A nanobody against the PKD domain of polycystin-1

The target was a PKD domain of human polycystin-1: LEVLRVEPAACIPTQPDARLTAYVTGNPAHYLFDWTFGDGSSNTTVRGCPTVTHNFTRSGTFPLALVLSSRVNRAHYFTSICVEPEVGNV

The starting nanobody, numbered sequentially like the target rather than by an antibody scheme, was: QWQLVESGGGLVQAGGSLRLSCTASGFTFSTYIMGWYRQTAGNEREWVAAILPNGAAYYADSVKGRFTISRDNAKNTVYLQMNSLKPEDTAVYYCAAARGLFSSKASEIKYWGQGTPVTVSS

The predicted pose of the binder on its target:
């Protein structure tokens, strides 16, 4: 039970439905994914799917926590997600 | 050459307090996730706490409410304030650093200090 990385690693623009993916060992169908997004929003729990979508409504660098659980193990992963202001005609 | 140096360990009676420090050099401290682990003889290193560059802190269940992790980016130092110490807190405490992703699993951590021993007597 191990998270190898979380993507995206590079900054993303502010946009609806940003996709975050945890690349894990073993079969993700057997895991519970508890995401904390660090932007003041509620935590999201996803069973059996290593991908979550989330709407970051403001730019910044947000603390991201992921607790990965199986029936017998639990591991904590901490990173940050960089969200840039949308660039263009604004 | 990067370096992590722990200090502040020692002998303390149960119920007492200690504050550990870890000073970093040779890398851009302010961008790294810092953490503390502990290890008893014959066991794997156990995650204790982590703190992100912006100050967000996370704790193992066994220490929540008793330990506080903090960082001072200007001094390149991470701290662990340990209150209400119990004999089971006796261990060598290690400072750890990770860039990008910090894992509670010690096998995934590449950057370690040399450790500072803490003994909690009953």
């Amino acid at each position: 039970l191990e998270v190898l990385r979380v993507e995206p690693a590079a900054c993303i623009p502010t946009q609806p439905d940003a996709r975050l993916t945890a690349y894990v060992t073993g079969n993700p169908a057997h895991y519970l994914f508890d995401w904390t997004f660090g932007d003041g929003s509620s935590n999201t729990t996803v069973r059996g799917c290593p991908t979550v979508t989330h709407n970051f409504t403001r730019s910044g660098t947000f603390p991201l926590a992921l607790v990965l659980s199986s029936r017998v193990n639990r591991a904590h992963y901490f990173t940050s997600i960089c969200v840039e202001p949308e660039v263009g005609n604004v | 050459q990067w370096q992590l140096v722990e200090s502040g360990g020692g002998l303390v009676q149960a119920g007492g307090s200690l504050r550990l420090s870890c000073t970093a050099s040779g890398f851009t401290f302010s961008t790294y996730i810092m953490g503390w682990y502990r290890q008893t003889a014959g066991n794997e290193r156990e995650w204790v706490a982590a703190i992100l560059p912006n100050g967000a802190a996370y704790y193992a269940d066994s220490v929540k409410g008793r330990f506080t992790i903090s960082r001072d980016n200007a001094k390149n130092t991470v701290y662990l304030q340990m209150n209400s110490l119990k004999p089971e807190d006796t261990a060598v405490y290690y400072c750890a650093a990770a860039r990008g992703l910090f894992s509670s699993k010690a096998s995934e951590i590449k950057y370690w200090g040399q450790g500072t021993p803490v003994t909690v007597s009953s």

No binding measurements enter this account, and every structure and outcome in it is a prediction.

The first mutant modified the binder through A50H+G100N+E108I, and its predicted affinity fell far below that of the starting design, the initial reference. In that reference, Ala50 of CDR2 lay against target Phe78, while in CDR3 the Gly100 backbone hydrogen-bonded to target Thr79 and Glu108 to target Tyr77. The mutant could not be placed reliably on the target, and no single swap could be blamed.

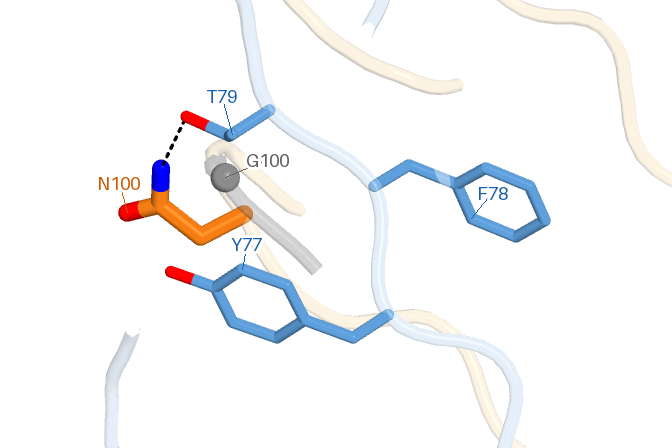
G100N near target Tyr77, Phe78 and Thr79, with the old binder laid onto the new pose, the old side chain gray, the new one orange and target residues blue. Throughout, dashed lines are the polar contacts of just the one model drawn; the text goes by what most predictions agree on, which may be fewer bonds.

For I33H+L52F+Y58F, the prediction was weaker binding than the reference. Ile33 of CDR1 had only grazed the target, whereas in CDR2 Leu52 had rested on target Pro63 and Thr79, and Tyr58 on target Ala65 and Phe78. With no dependable model of the new complex, the loss went unexplained.

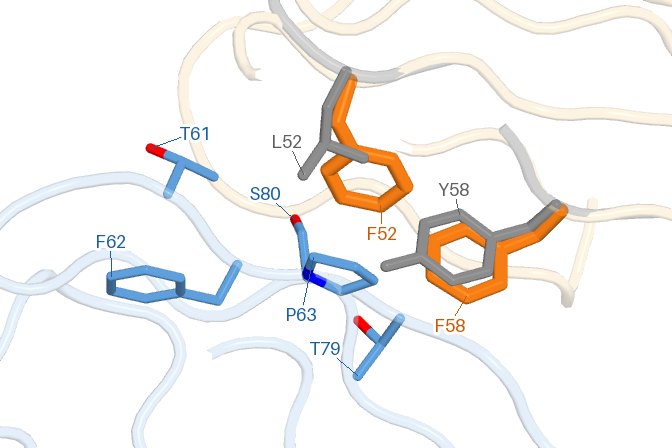
L52F and Y58F with target Thr61, Pro63 and Thr79, the old binder superimposed on the new pose.

Once L101V+S103T+K105R+E108A was introduced, the binder was expected to hold the target more loosely. These swaps all lay in CDR3, where Leu101, Ser103 and Glu108 had surrounded target Tyr77, and Lys105 had hydrogen-bonded to the backbone of target Leu1. Disturbing several neighbors of one ring may have been costly, but the new pose was uncertain.

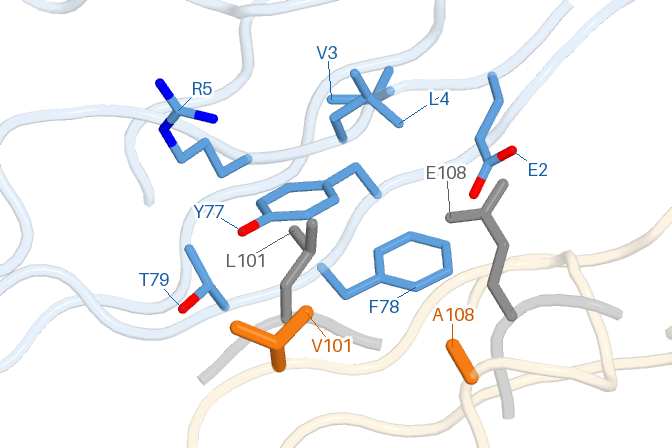
L101V and E108A with target Glu2, Val3, Tyr77 and Thr79.

What S103Q did to predicted binding was reduce it. Binder Ser103 had touched target Tyr77; the longer glutamine spread across target His76, Tyr77 and Phe78 and hydrogen-bonded to the His76 backbone. The binder shifted, gaining some packing through Ile33 and Leu52 but losing the Gly100 bond to target Thr79, the Leu101 contact with target Tyr77 and the Ala56 contact with target Pro63. The larger side chain apparently displaced more than it repaid.

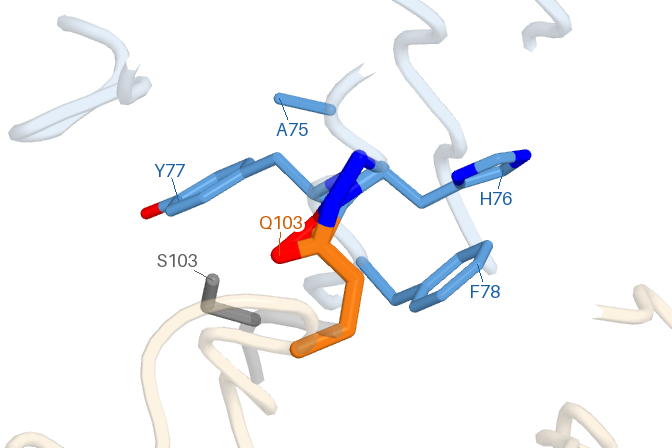
S103Q beside target His76, Tyr77 and Phe78.

Following E108R, the modelled complex was less stable. Binder Glu108 had sat close to the like charge of target Glu2, so a positive residue might have seemed a natural fit. However, the glutamate had also packed against target Tyr77 and hydrogen-bonded to it. No trustworthy pose showed what arginine did instead, and charge reversal by this swap alone did not pay.

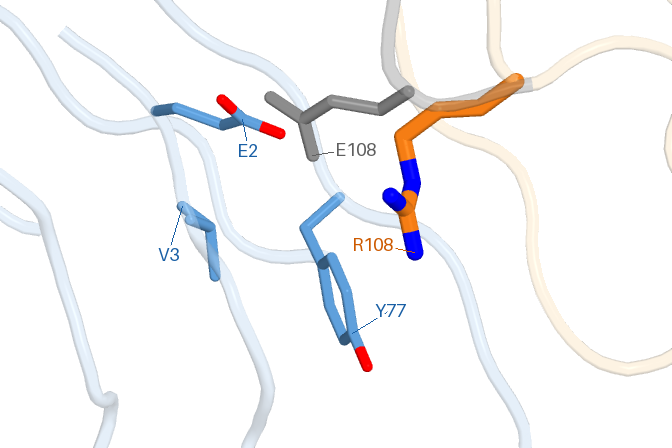
E108R with target Glu2, Val3 and Tyr77.

The binder was next modified through A56G+E108A+K110P, and its computed affinity fell. Binder Ala56 had touched target Pro63, while Lys110 in CDR3 had no lasting partner. The swaps removed a methyl group at 56 and a hydrogen-bonding side chain at 108, and proline restricts the backbone. Any of these could have mattered, but the binding mode was unresolved.

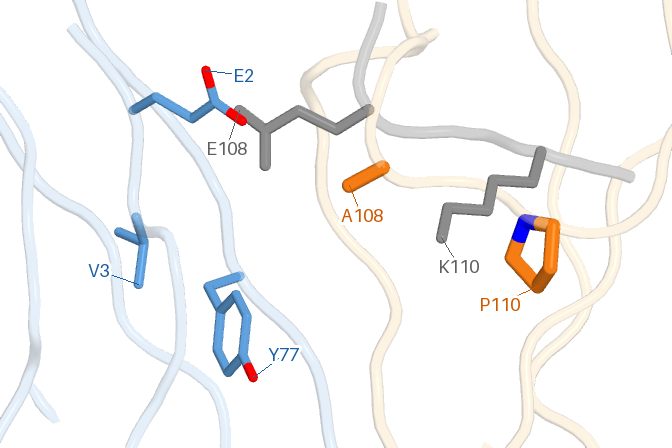
E108A and K110P with target Glu2, Val3 and Tyr77.

For L101V, predicted binding was about level with the reference, which was retained. Binder Leu101 had reached target Val3, Tyr77 and Thr79, whereas the shorter valine reached only Tyr77. Other contacts were traded: binder Ile33 and Leu52 gained target Phe78, for example, while Ala56 left target Pro63. Either the gains offset the losses or the full reach of leucine was dispensable.

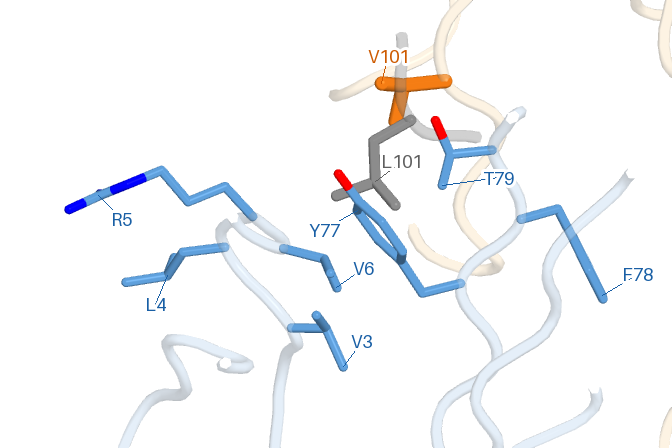
L101V among target Val3, Tyr77 and Thr79.

With A50M in place, the binder was predicted to bind far more loosely. Binder Ala50 had met target Phe78 with only a methyl group for a side chain. No reliable pose emerged, but a lack of room beside the ring would fit both this result and the large loss in the earlier mutant containing A50H.

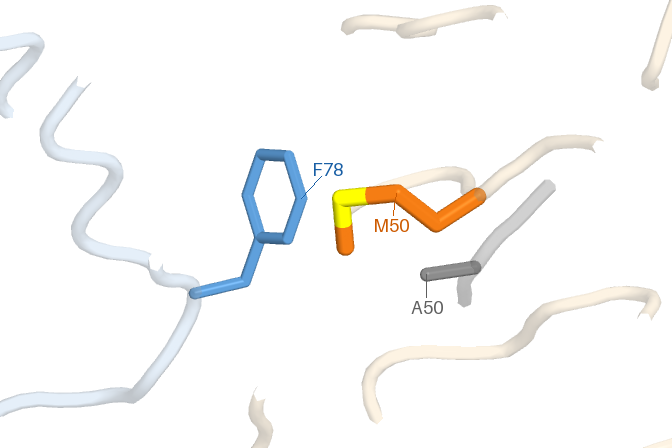
A50M next to target Phe78.

The effect of G100T+S103A+E108K on predicted binding was to improve it, and this mutant became the reference. Where binder Gly100 had offered only a backbone bond, threonine lay against target Tyr77 and Thr79 and hydrogen-bonded to the latter. Its methyl and hydroxyl groups plausibly suited this partly aromatic, partly polar patch. Binder Ala103 exchanged contact with target Tyr77 for a main-chain bond to target His76. Binder Lys108 merely brushed target Leu4, but the like-charge pairing with target Glu2 was gone. The pose shifted, bringing binder Ile33 and Leu52 onto target Phe78 and breaking the backbone bond from binder Phe102 to that residue. The gain could not be assigned to one swap.

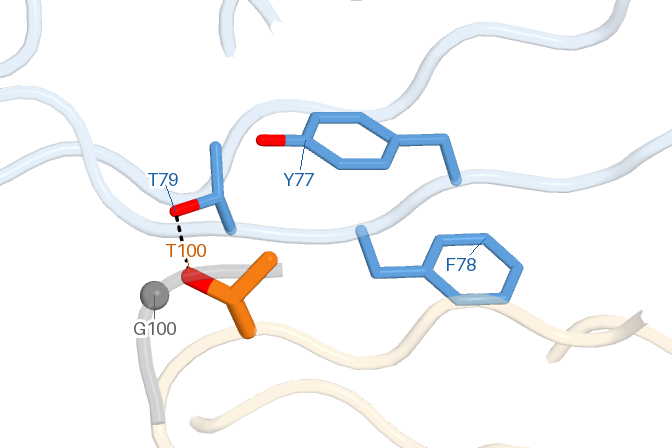
G100T with target Tyr77, Phe78 and Thr79.

Following N54Y+T100A+K105N, the complex was computed to be less stable than the new reference. Binder Ala100 still touched target Thr79 but lacked the threonine's hydrogen bond and its contact with target Tyr77. Binder Lys105, which in the reference formed a salt bridge with target Glu2, gave way to a neutral hydrogen-bonding partner. Tyr54 in CDR2 kept the contact with target Pro63 and added a bond to the backbone of target Thr61. The CDR3 losses may have outweighed that addition.

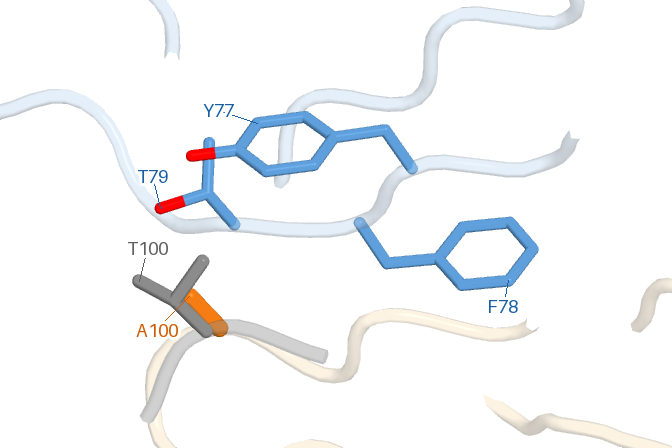
T100A with target Tyr77, Phe78 and Thr79.

When the binder was altered through T28S+Y58F+A103S+K105R, its predicted affinity dropped steeply. Position 28 in CDR1 had no stable contact before or after. In a shifted pose, binder residue 58 traded target His76 for Pro63, residue 103 lost its main-chain bond to target His76, and Arg105 lay on target Ala75 without the salt bridge to Glu2. Binder Ile33 and Leu52 also left target Phe78. The lost polar links offered one possible explanation, though the swaps were not separated here.

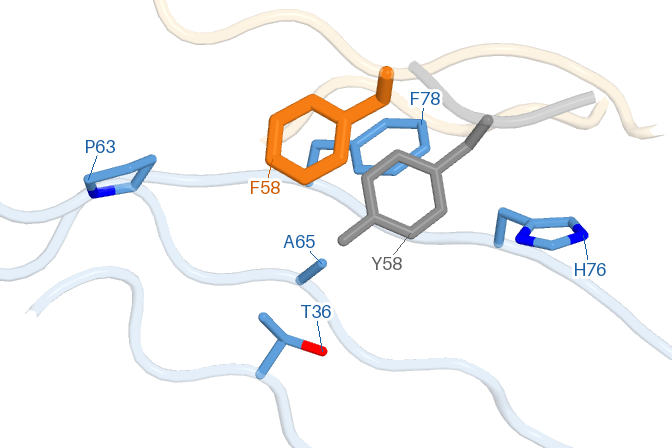
Y58F with target Pro63, Ala65, His76 and Phe78.

For A103S alone, the prediction was improved binding, and the mutant became the reference. Binder Ser103 kept the alanine's main-chain bond to target His76 and added hydrogen bonds to both the backbone and the side chain of that histidine. A small hydroxyl seemed able to satisfy polar groups here without the displacement seen with glutamine. Since this swap restored the starting residue, only G100T+E108K was carried forward, and the earlier advance had evidently not required alanine.

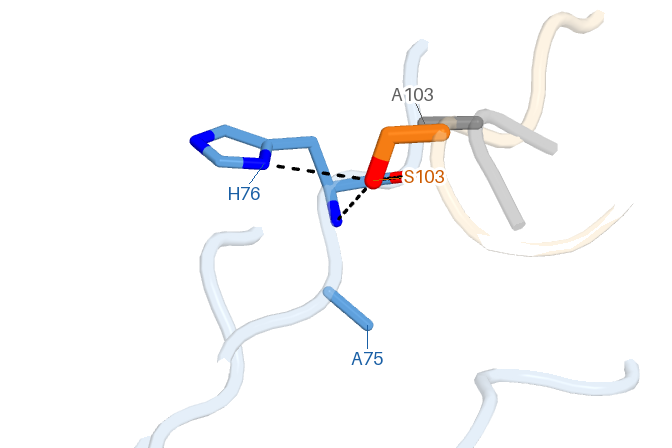
A103S beside target Ala75 and His76.

Once K105R was made on its own, the binder was expected to bind far more weakly. Binder Arg105 kept the lysine's packing and salt bridge with target Glu2, so the local contacts did not explain the loss. Elsewhere, binder Tyr58 gained a hydrogen bond to target Thr36, but Thr100 lost its hold on target Thr79 and Ser103 its main-chain bond to target His76. Fitting the bulkier arginine against Glu2 may have pulled CDR3 away from the target strand.

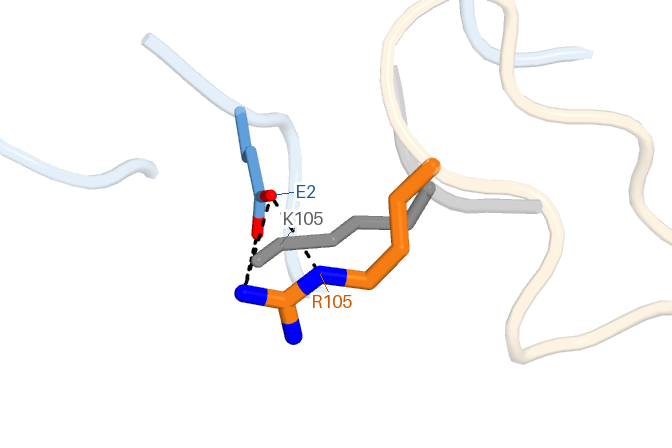
K105R with target Glu2.

What Y32F+Y58F+K105R+K108R did to predicted binding was improve it, making this mutant the reference. Position 32 in CDR1 made no persistent contact in either form. The pose shifted, and binder Phe58 covered target Pro63, Ala65 and Phe78, a nonpolar patch suited to a ring without a hydroxyl, while leaving target His76. Binder Arg105 moved to target Leu1 and Ala75. Binder Arg108 kept the salt bridge to target Glu2 that Lys108 had by then formed, and also packed against that residue. Binder Ala56 regained target Pro63 and Thr100 made a backbone bond to target Thr79, although Ile33 lost its packing. Y58F and K105R had both appeared in poorer mutants, so their effects seemed to depend on context. Arg108 may have secured Glu2 while Arg105 settled elsewhere, but no mutant isolated this.

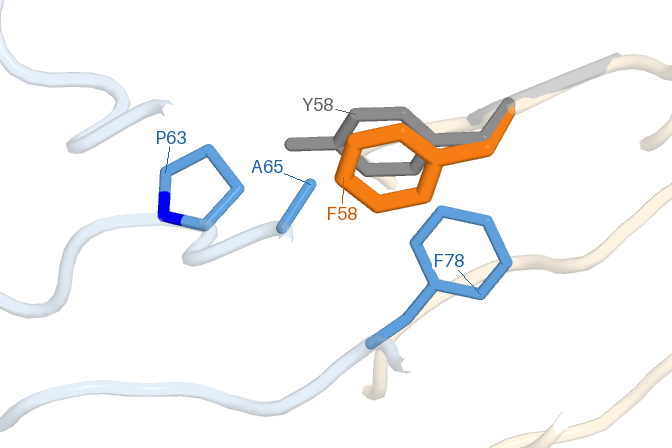
Y58F with target Pro63, Ala65 and Phe78, the old binder overlaid on the new pose.

This mutant was the best design overall, with predicted binding far better than at the start. It differed from the starting nanobody by Y32F+Y58F+G100T+K105R+E108R, and its sequence was: QWQLVESGGGLVQAGGSLRLSCTASGFTFSTFIMGWYRQTAGNEREWVAAILPNGAAFYADSVKGRFTISRDNAKNTVYLQMNSLKPEDTAVYYCAAARTLFSSRASRIKYWGQGTPVTVSS

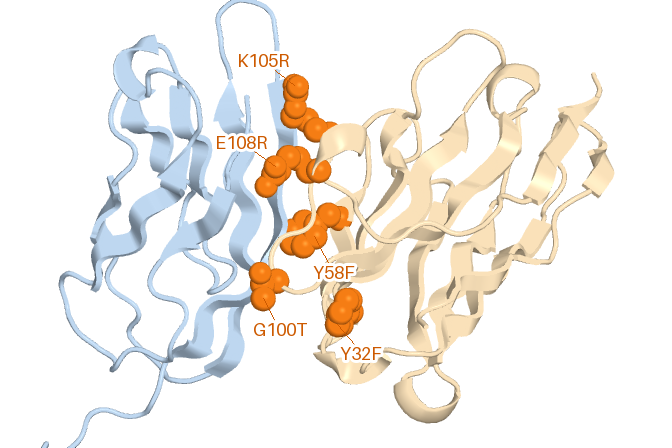
The whole final complex, with the target pale blue, the binder pale orange and side chains that differ from the start as orange spheres.

The predictions favored a binder that followed the target strand from His76 to Thr79 and enclosed its Phe78. In the best design, binder Thr100, Phe102 and Ser104 made backbone hydrogen bonds along that strand, while framework Trp47 joined Ala50, Leu52, Phe58 and Phe102 around the ring. Binder Leu52, Ala56 and Phe58 also covered target Pro63. The preferred side chains were a small one at 50, an aromatic one at 58, serine at 103 and either leucine or valine at 101. Threonine at 100 and a positive residue at 108, near target Glu2, were favored as a pair. The predictions argued against bulk at 50, glutamine at 103, and arginine introduced alone at 105 or 108. More broadly, they disfavored single swaps that kept or added local contacts while loosening the backbone bonds between CDR3 and the target strand.